Biochemist: How does a small protein grip helices that mix lysines and arginines with exposed greasy side chains? The target is a Flavobacterium sensor of an ECF-type sigma factor, and the binder has 68 residues.

Target: MEKIKAMKVAFITNELALTPDESAKFWPLYNDFETKQKTLRREMASSYKNRRQSGPMENLSEKDAAVALAKMEENEEQMHQLRRKFVADLRNVLPPAKILKLKKAEEDFNKKLLQQYREKARRR

Starting binder: SKNSDLAAALRAAVDRAENGGDDYDDVVDAVKKSGDPELLEIVKYWADQDADALDFIKDLIKDLENAQ

In silico complex, binder last:
């Protein structure tokens, strides 16, 4: 896991052409965002499991359904606000053109992992 | 084949993850049982990533199915 995370840092730093100053400011923001995002998703998943363990969905009263729906909407709003804050923080650090490249760079890194595995598997 | 057996186990694990929540433990366990430490590290990394993990696992499944 730590080797792959180091590879990700190197790959994204190169793909976004981060200067040393940009990299020093970007990575703490990126890592903090990822940690908070994971925490919120785990809370959302845990909430879903607890409701299912309370009984079949078809036995849910309209009042309980409204509470569950409101909780779902609250969680989605929290995730939206977290992403907005992340982009806002990045605008203080990176030019917009580099921010736009981040999503594709993340996707390209994951494709590279699979590609490297394919190459090693063929040689076995 | 080992690739075919692993692909089938991963498809079952992905189906359970999509239908019962996102903990991915079954996906990691399937790769662990296959005995490939490098693949296990990659799949653990994807499982730890929040967005799009299932998409990359599905791409792996297709690769395993096509390698036969």
């Amino acid at each position: 896991m730590e080797k792959i995370k180091a590879m990700k840092v190197a790959f994204i730093t190169n793909e976004l052409a981060l200067t040393p100053d940009e990299s020093a400011k970007f990575w703490p923001l990126y890592n903090d965002f990822e940690t908070k995002q994971k925490t919120l998703r785990r809370e959302m998943a845990s909430s879903y499991k607890n409701r299912r363990q309370s009984g079949p969905m078809e036995n849910l009263s309209e009042k309980d359904a409204a509470v569950a729906l409101a909780k779902m909407e609250e969680n989605e709003e929290q995730m939206h606000q977290l992403r907005r804050k992340f982009v806002a923080d990045l605008r203080n650090v990176l030019p917009p053109a580099k921010i736009l490249k981040l999503k594709k760079a993340e996707e390209d890194f994951n494709k590279k992992l699979l590609q490297q595995y394919r190459e090693k598997a063929r040689r076995r | 084949s080992k690739n075919s057996d692993l692909a089938a186990a991963l498809r079952a694990a992905v189906d359970r993850a999509e239908n019962g929540g996102d903990d991915y433990d079954d996906v990691v366990d399937a790769v662990k049982k296959s005995g490939d430490p490098e693949l296990l590290e990659i799949v653990k990394y994807w499982a730890d990533q929040d967005a799009d993990a299932l998409d990359f696992i599905k791409d792996l499944i297709k690769d395993l199915e096509n390698a036969q």

Structural biologist: It has to balance pairing charges against burying nonpolar surface. The structures and outcomes here are all computed, with none tested experimentally. Each trial changes the binder and is compared with the reference, the best design so far.

Biochemist: Trial 1 is D22G, E38D and F56Y. Loop residue D22 has no steady contact, E38 on helix 3 pairs with target K120, and F56 on helix 4 rests against target N110. Does this reduce predicted affinity?

Structural biologist: No, it raises it, making this the reference. D38 keeps the salt bridge, G22 stays uninvolved, and Y56 adds a hydrogen bond to target N110. That hydroxyl may help, though its effect isn't isolated.

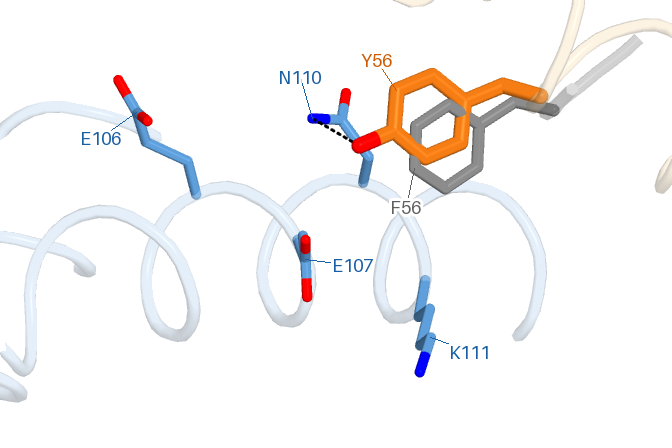
F56Y near target E106, E107, N110 and K111, with the old side chain gray, the new orange and target residues blue. The close-ups each come from a single predicted structure, whose polar contacts are dashed; the text counts only contacts that most of the models share.

Biochemist: Trial 2 is Q49F, D50A and A51D. Q49 hydrogen-bonds to target K8; in the following loop, D50 lies against target R41, and A51 grazes target Q37 and R41. Does modelled recognition improve?

Structural biologist: Yes, and all three carry forward. F49 packs against target K5, E34 and K38, A50 makes little contact, and D51 forms salt bridges with target R41 and R83. The ring probably exploits the lysines' hydrocarbon stems, while the relocated acid reaches two arginines.

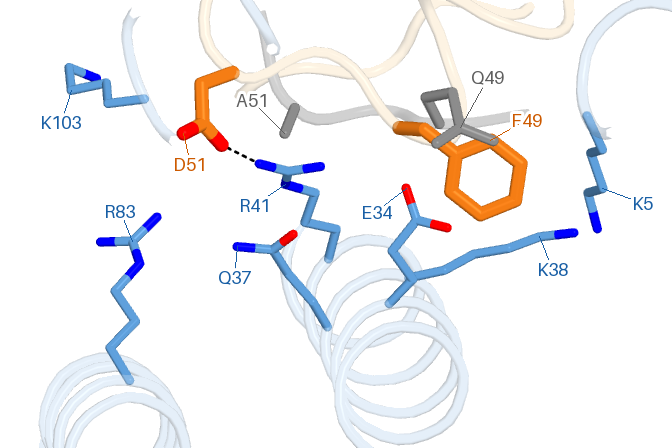
Q49F and A51D among target K5, E34, K38, R41 and R83.

Biochemist: Trial 3 is D38E, W46L and D48E, all on helix 3. D38 pairs with target K120, W46 covers target N110 and L114, and D48 pairs with target K38 and R42. What's the likely effect?

Structural biologist: Likely no real change, so the reference stays. Both glutamates retain the salt bridges, and leucine covers the same residues. These positions seem to tolerate different sizes of similar chemistry.

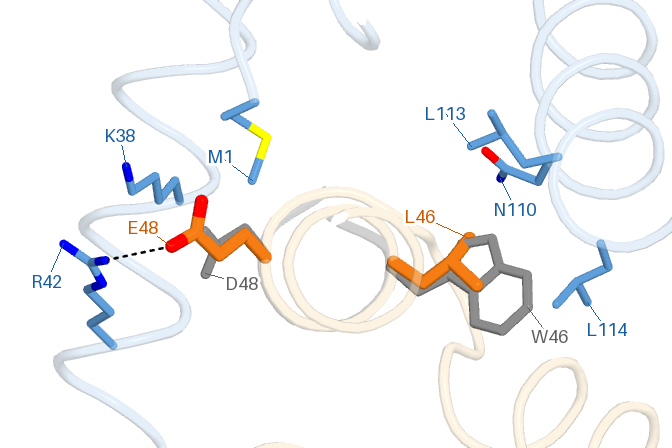
D48E and W46L beside target K38, R42, N110 and L114.

Biochemist: Trial 4 is N19I, Y45I and D48H. N19, on helix 1, has a backbone hydrogen bond to target Y48. Y45 contacts target M1, I4, F109 and L113 and hydrogen-bonds to target K8; D48 has its salt bridges. True or false: the variant is predicted to outperform the reference.

Structural biologist: False, it would underperform. I45 reaches only target M1 and I4, H48 forms neither bridge, and I19 loses the hydrogen bond. Reduced packing and lost charge pairing could both contribute.

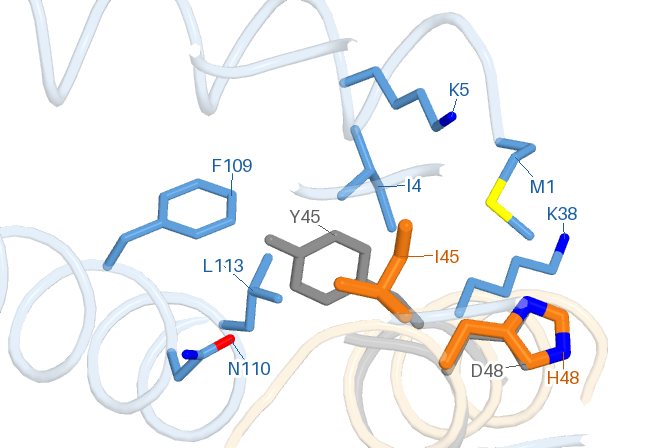
Y45I and D48H with target M1, I4, K38, F109 and L113.

Biochemist: Trial 5 is N19D and F49Q, changing that hydrogen-bonding residue and the ring against target K5, E34 and K38. Is the binder likely to be stickier?

Structural biologist: No, likely less sticky. D19 keeps the backbone bond, but Q49 only brushes the ring's former partners. That points toward the phenylalanine mattering, although the added charge could also cost something.

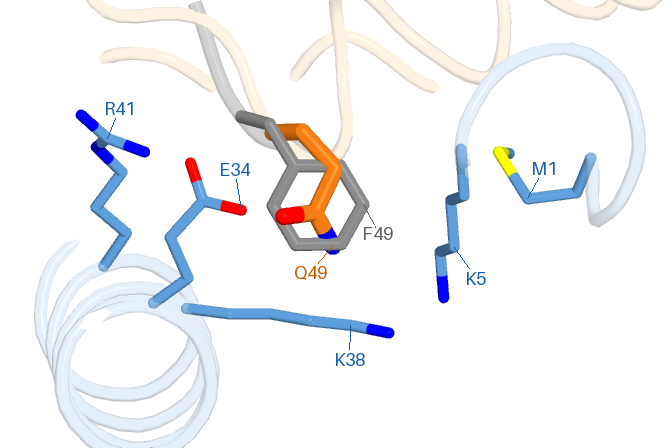
F49Q near target K5, E34, K38 and R41.

Biochemist: Trial 6 is E41Q and D59N. E41 on helix 3 hydrogen-bonds to the backbone of target M1, and D59 on helix 4 touches target L114. Is predicted binding increased, decreased or unchanged?

Structural biologist: Essentially unchanged, and neither is kept. Q41 preserves the bond, while N59 makes only faint contact. Neither charge appears essential.

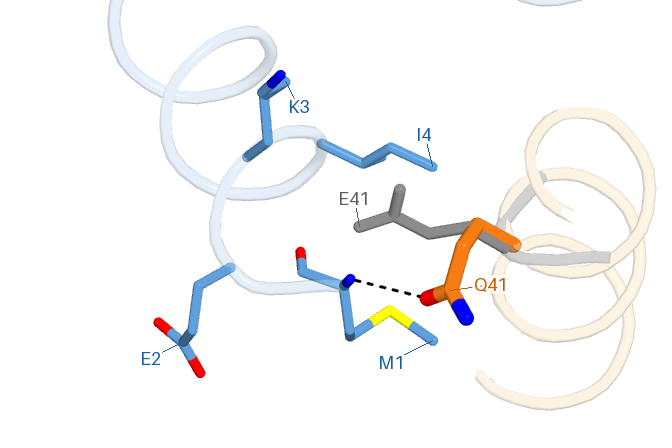
E41Q beside target M1, E2, K3 and I4.

Biochemist: Trial 7 is I42S, Y45E and L60D. I42 sits against target L113, Y45 spans the patch around target F109, and L60 covers target L114 and Y117. Does computed affinity fall?

Structural biologist: Yes, sharply. No reliable bound arrangement emerges, so new contacts can't be described. Polar and charged groups presumably cannot replace these side chains on such a nonpolar surface.

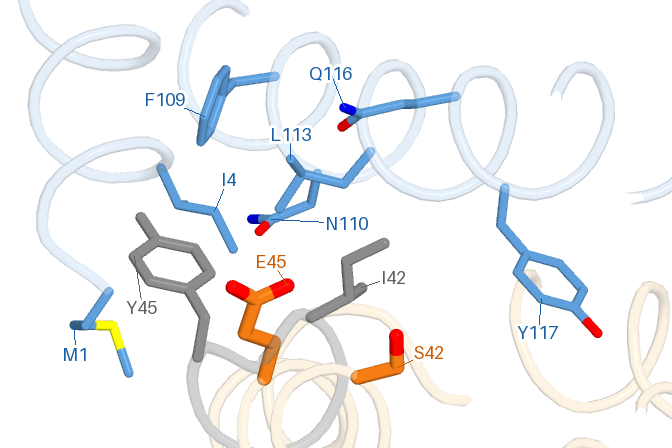
Y45E and I42S, overlaid on the earlier design's pose, near target I4, F109, L113 and Y117.

Biochemist: Trial 8 is G21W and G22I. Both loop glycines skim target A45, and G21 also skims target Y48. Is better recognition expected?

Structural biologist: No, it is about the same, and the glycines stay. W21 settles against target M44 and Y48, while I22 finds no steady partner. Binder N19 loses its backbone bond, perhaps offsetting the added packing.

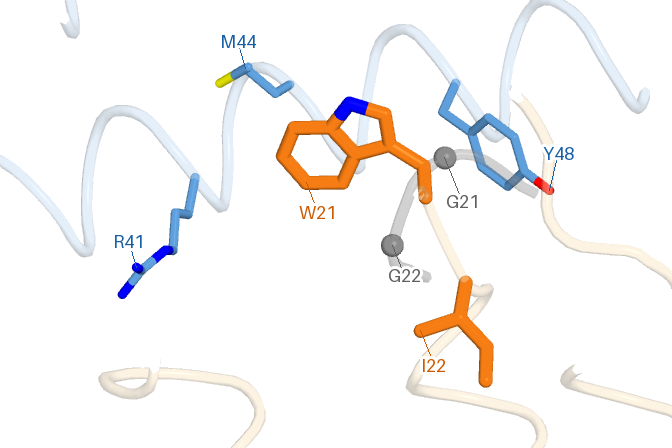
G21W and G22I with target R41, M44 and Y48.

Biochemist: Trial 9 is D23E, D38S and A50L. Loop residue D23 pairs with target K49, D38 with target K120, and A50 lightly touches target R41 and N110. What's the likely effect?

Structural biologist: Likely a large loss in binding. E23 loses its salt bridge, S38 offers target K120 just a hydrogen bond, and L50 presses against target N110, where binder W46 trades packing for a hydrogen bond. Lost charge pairs and crowding are both plausible causes.

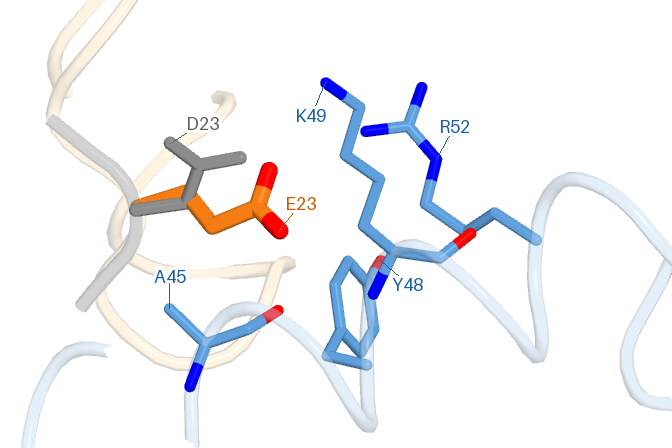
D23E near target A45, Y48, K49 and R52.

Biochemist: Trial 10 is K44R, L60T and L64N. K44 grazes target M1, L60 covers target L114 and Y117, and L64 brushes that tyrosine. True or false: this would beat the reference in modelled binding.

Structural biologist: False, it would fall far short, with no dependable placement on the target. Both polar replacements of L60 accompany this result, suggesting that its nonpolar bulk matters, though neither comes alone.

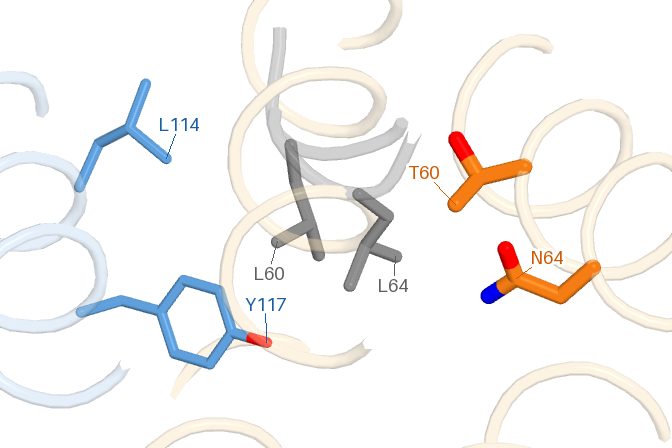
L60T and L64N, overlaid on the earlier design's pose, beside target L114 and Y117.

Biochemist: Trial 11 is G20A, L39D and D51P. Loop residue G20 skims target Y48, L39 on helix 3 rests on target Y117, and D51 pairs with target R41 and R83. Likely stickier?

Structural biologist: No, likely far less sticky. A20 makes only light contact. D39 hydrogen-bonds to target Y117 and pairs with target K120 and R124, but P51 loses both arginine bridges. The new pairs apparently don't compensate, and proline may also constrain the loop.

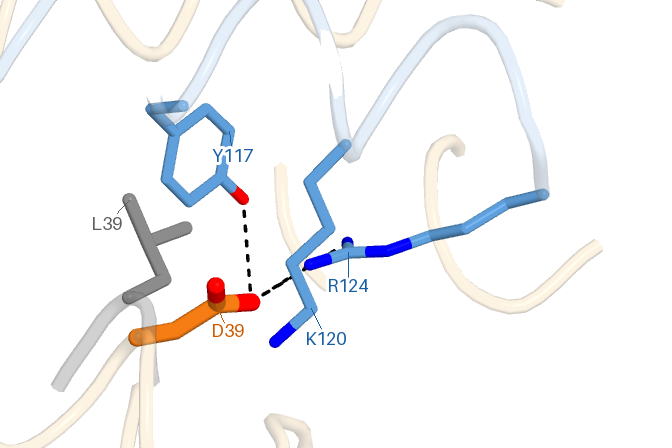
L39D with target Y117, K120 and R124.

Biochemist: Trial 12 is D36R, A50Y and D51W. Loop residue D36 pairs with target R124, A50 hardly makes contact, and D51 holds its two arginines. How would you classify predicted binding?

Structural biologist: Greatly decreased. R36 hydrogen-bonds to target Y117 instead, Y50 has no steady partner, and W51 merely grazes target R41. Removing two acids and adding a base probably suits this positive surface poorly.

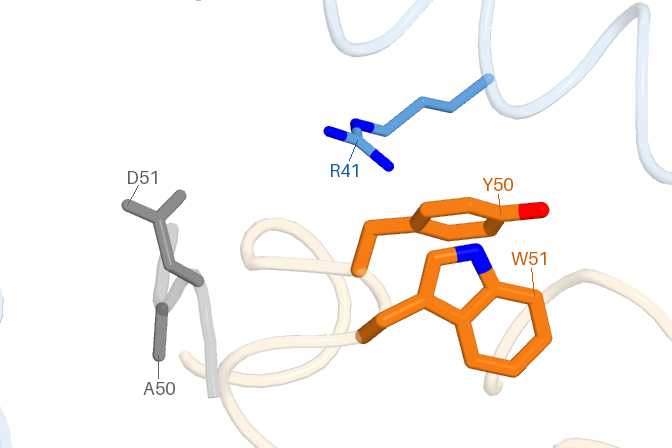
D51W and A50Y near target R41, with the old binder overlaid on the new pose.

Biochemist: Trial 13 is D23A, D36S and L39E. The aspartates pair with target K49 and R124 respectively, and L39 lies on target Y117. Does predicted affinity drop?

Structural biologist: Yes, it does. Both bridges disappear, while E39 keeps contact with the tyrosine and adds a hydrogen bond. The missing charge pairs or the lost leucine could be responsible.

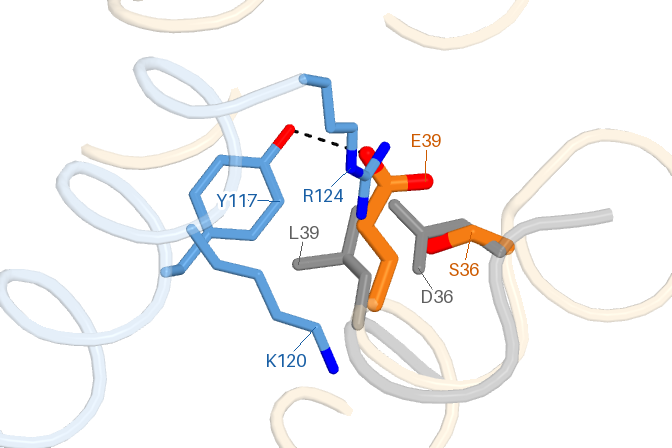
L39E and D36S beside target Y117, K120 and R124.

Biochemist: Trial 14 is A47I and D63V. A47 on helix 3 has no steady contact, and D63 on helix 4 forms a salt bridge with target R118. Does computed recognition improve?

Structural biologist: Yes, and this becomes the reference. V63 packs against target L114 and R118, while I47 just reaches target R41. Extending the nonpolar contact may be worth more than an exposed salt bridge, but either substitution could contribute.

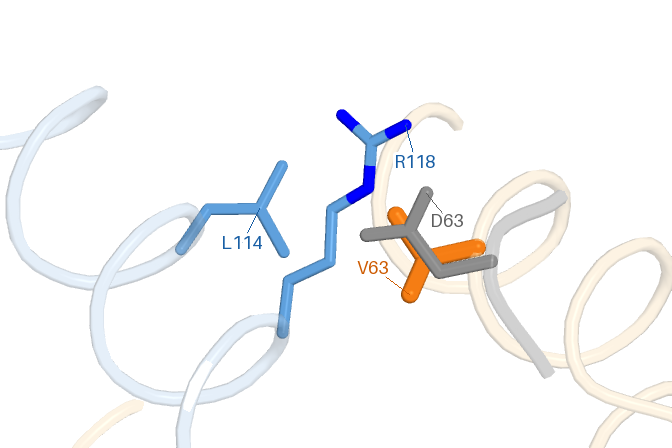
D63V next to target L114 and R118.

Biochemist: Trial 15 is L39P, D52L and D59L. L39 touches target Y117, loop residue D52 lies near the like charge of target E107, and D59 touches target L114. What's the likely effect?

Structural biologist: Likely a loss in binding. P39 and L59 keep those partners, and L52 has no steady one. Binder I42 shifts from target L113 to Y117, so proline may disturb helix 3, outweighing any relief from repulsion.

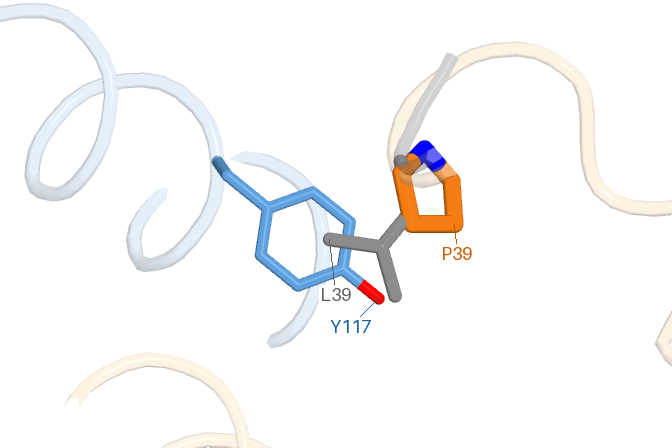
L39P beside target Y117.

Biochemist: Trial 16 is A9D on helix 1 and P37E on helix 3, where neither original residue has a steady contact. True or false: the variant is predicted to bind better.

Structural biologist: False, the two would roughly tie, so the reference stands. Neither acid finds a partner, suggesting that extra negative charge away from the interface adds little.

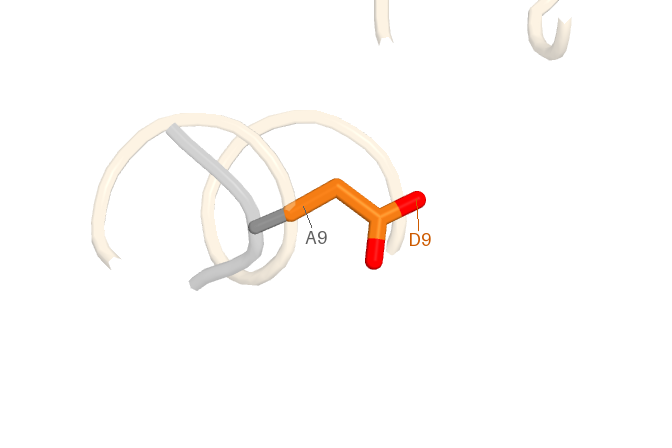
A9D, with no target residue close enough to be drawn.

Biochemist: Which design comes out best overall?

Structural biologist: The one from trial 14, carrying D22G, E38D, A47I, Q49F, D50A, A51D, F56Y and D63V. It is predicted to bind far better than the start, with a confidently modelled interface.

Final binder: SKNSDLAAALRAAVDRAENGGGDYDDVVDAVKKSGDPDLLEIVKYWIDFADDALDYIKDLIKVLENAQ

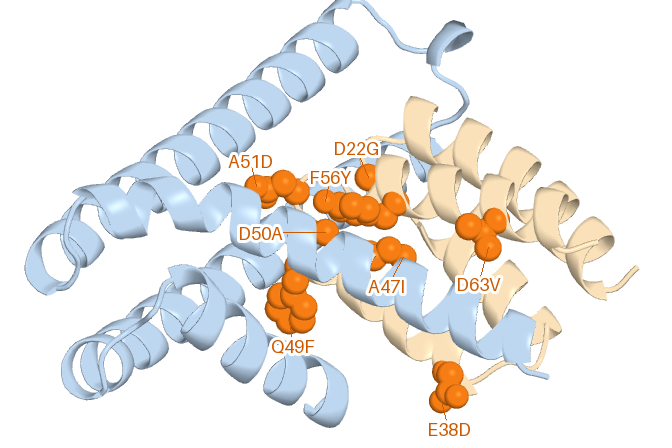
The final complex, with the target pale blue, the binder pale orange and side chains that differ from the start as orange spheres.

Biochemist: So what does this target want from a binder?

Structural biologist: The predictions favor a nonpolar core edged with well-placed acids, though individual roles are inferred from combined substitutions. On helix 3, that means L39 against target Y117, I42 against target L113, Y45 across target M1, I4, F109 and L113, tryptophan or leucine at 46, and F49 against the target's lysine stems. On helix 4, Y56 meets target N110, while L60 and V63 cover the surface around target L114.

The favored acids are binder D51 facing target R41 and R83, and aspartate or glutamate at binder 38 and 48, facing target K120 and K38. D23 and D36 also seem worth keeping. The predictions argue against polar replacements at binder 42, 45 and 60, acids or proline at 39, bulk at 50, and removing the acid at 51.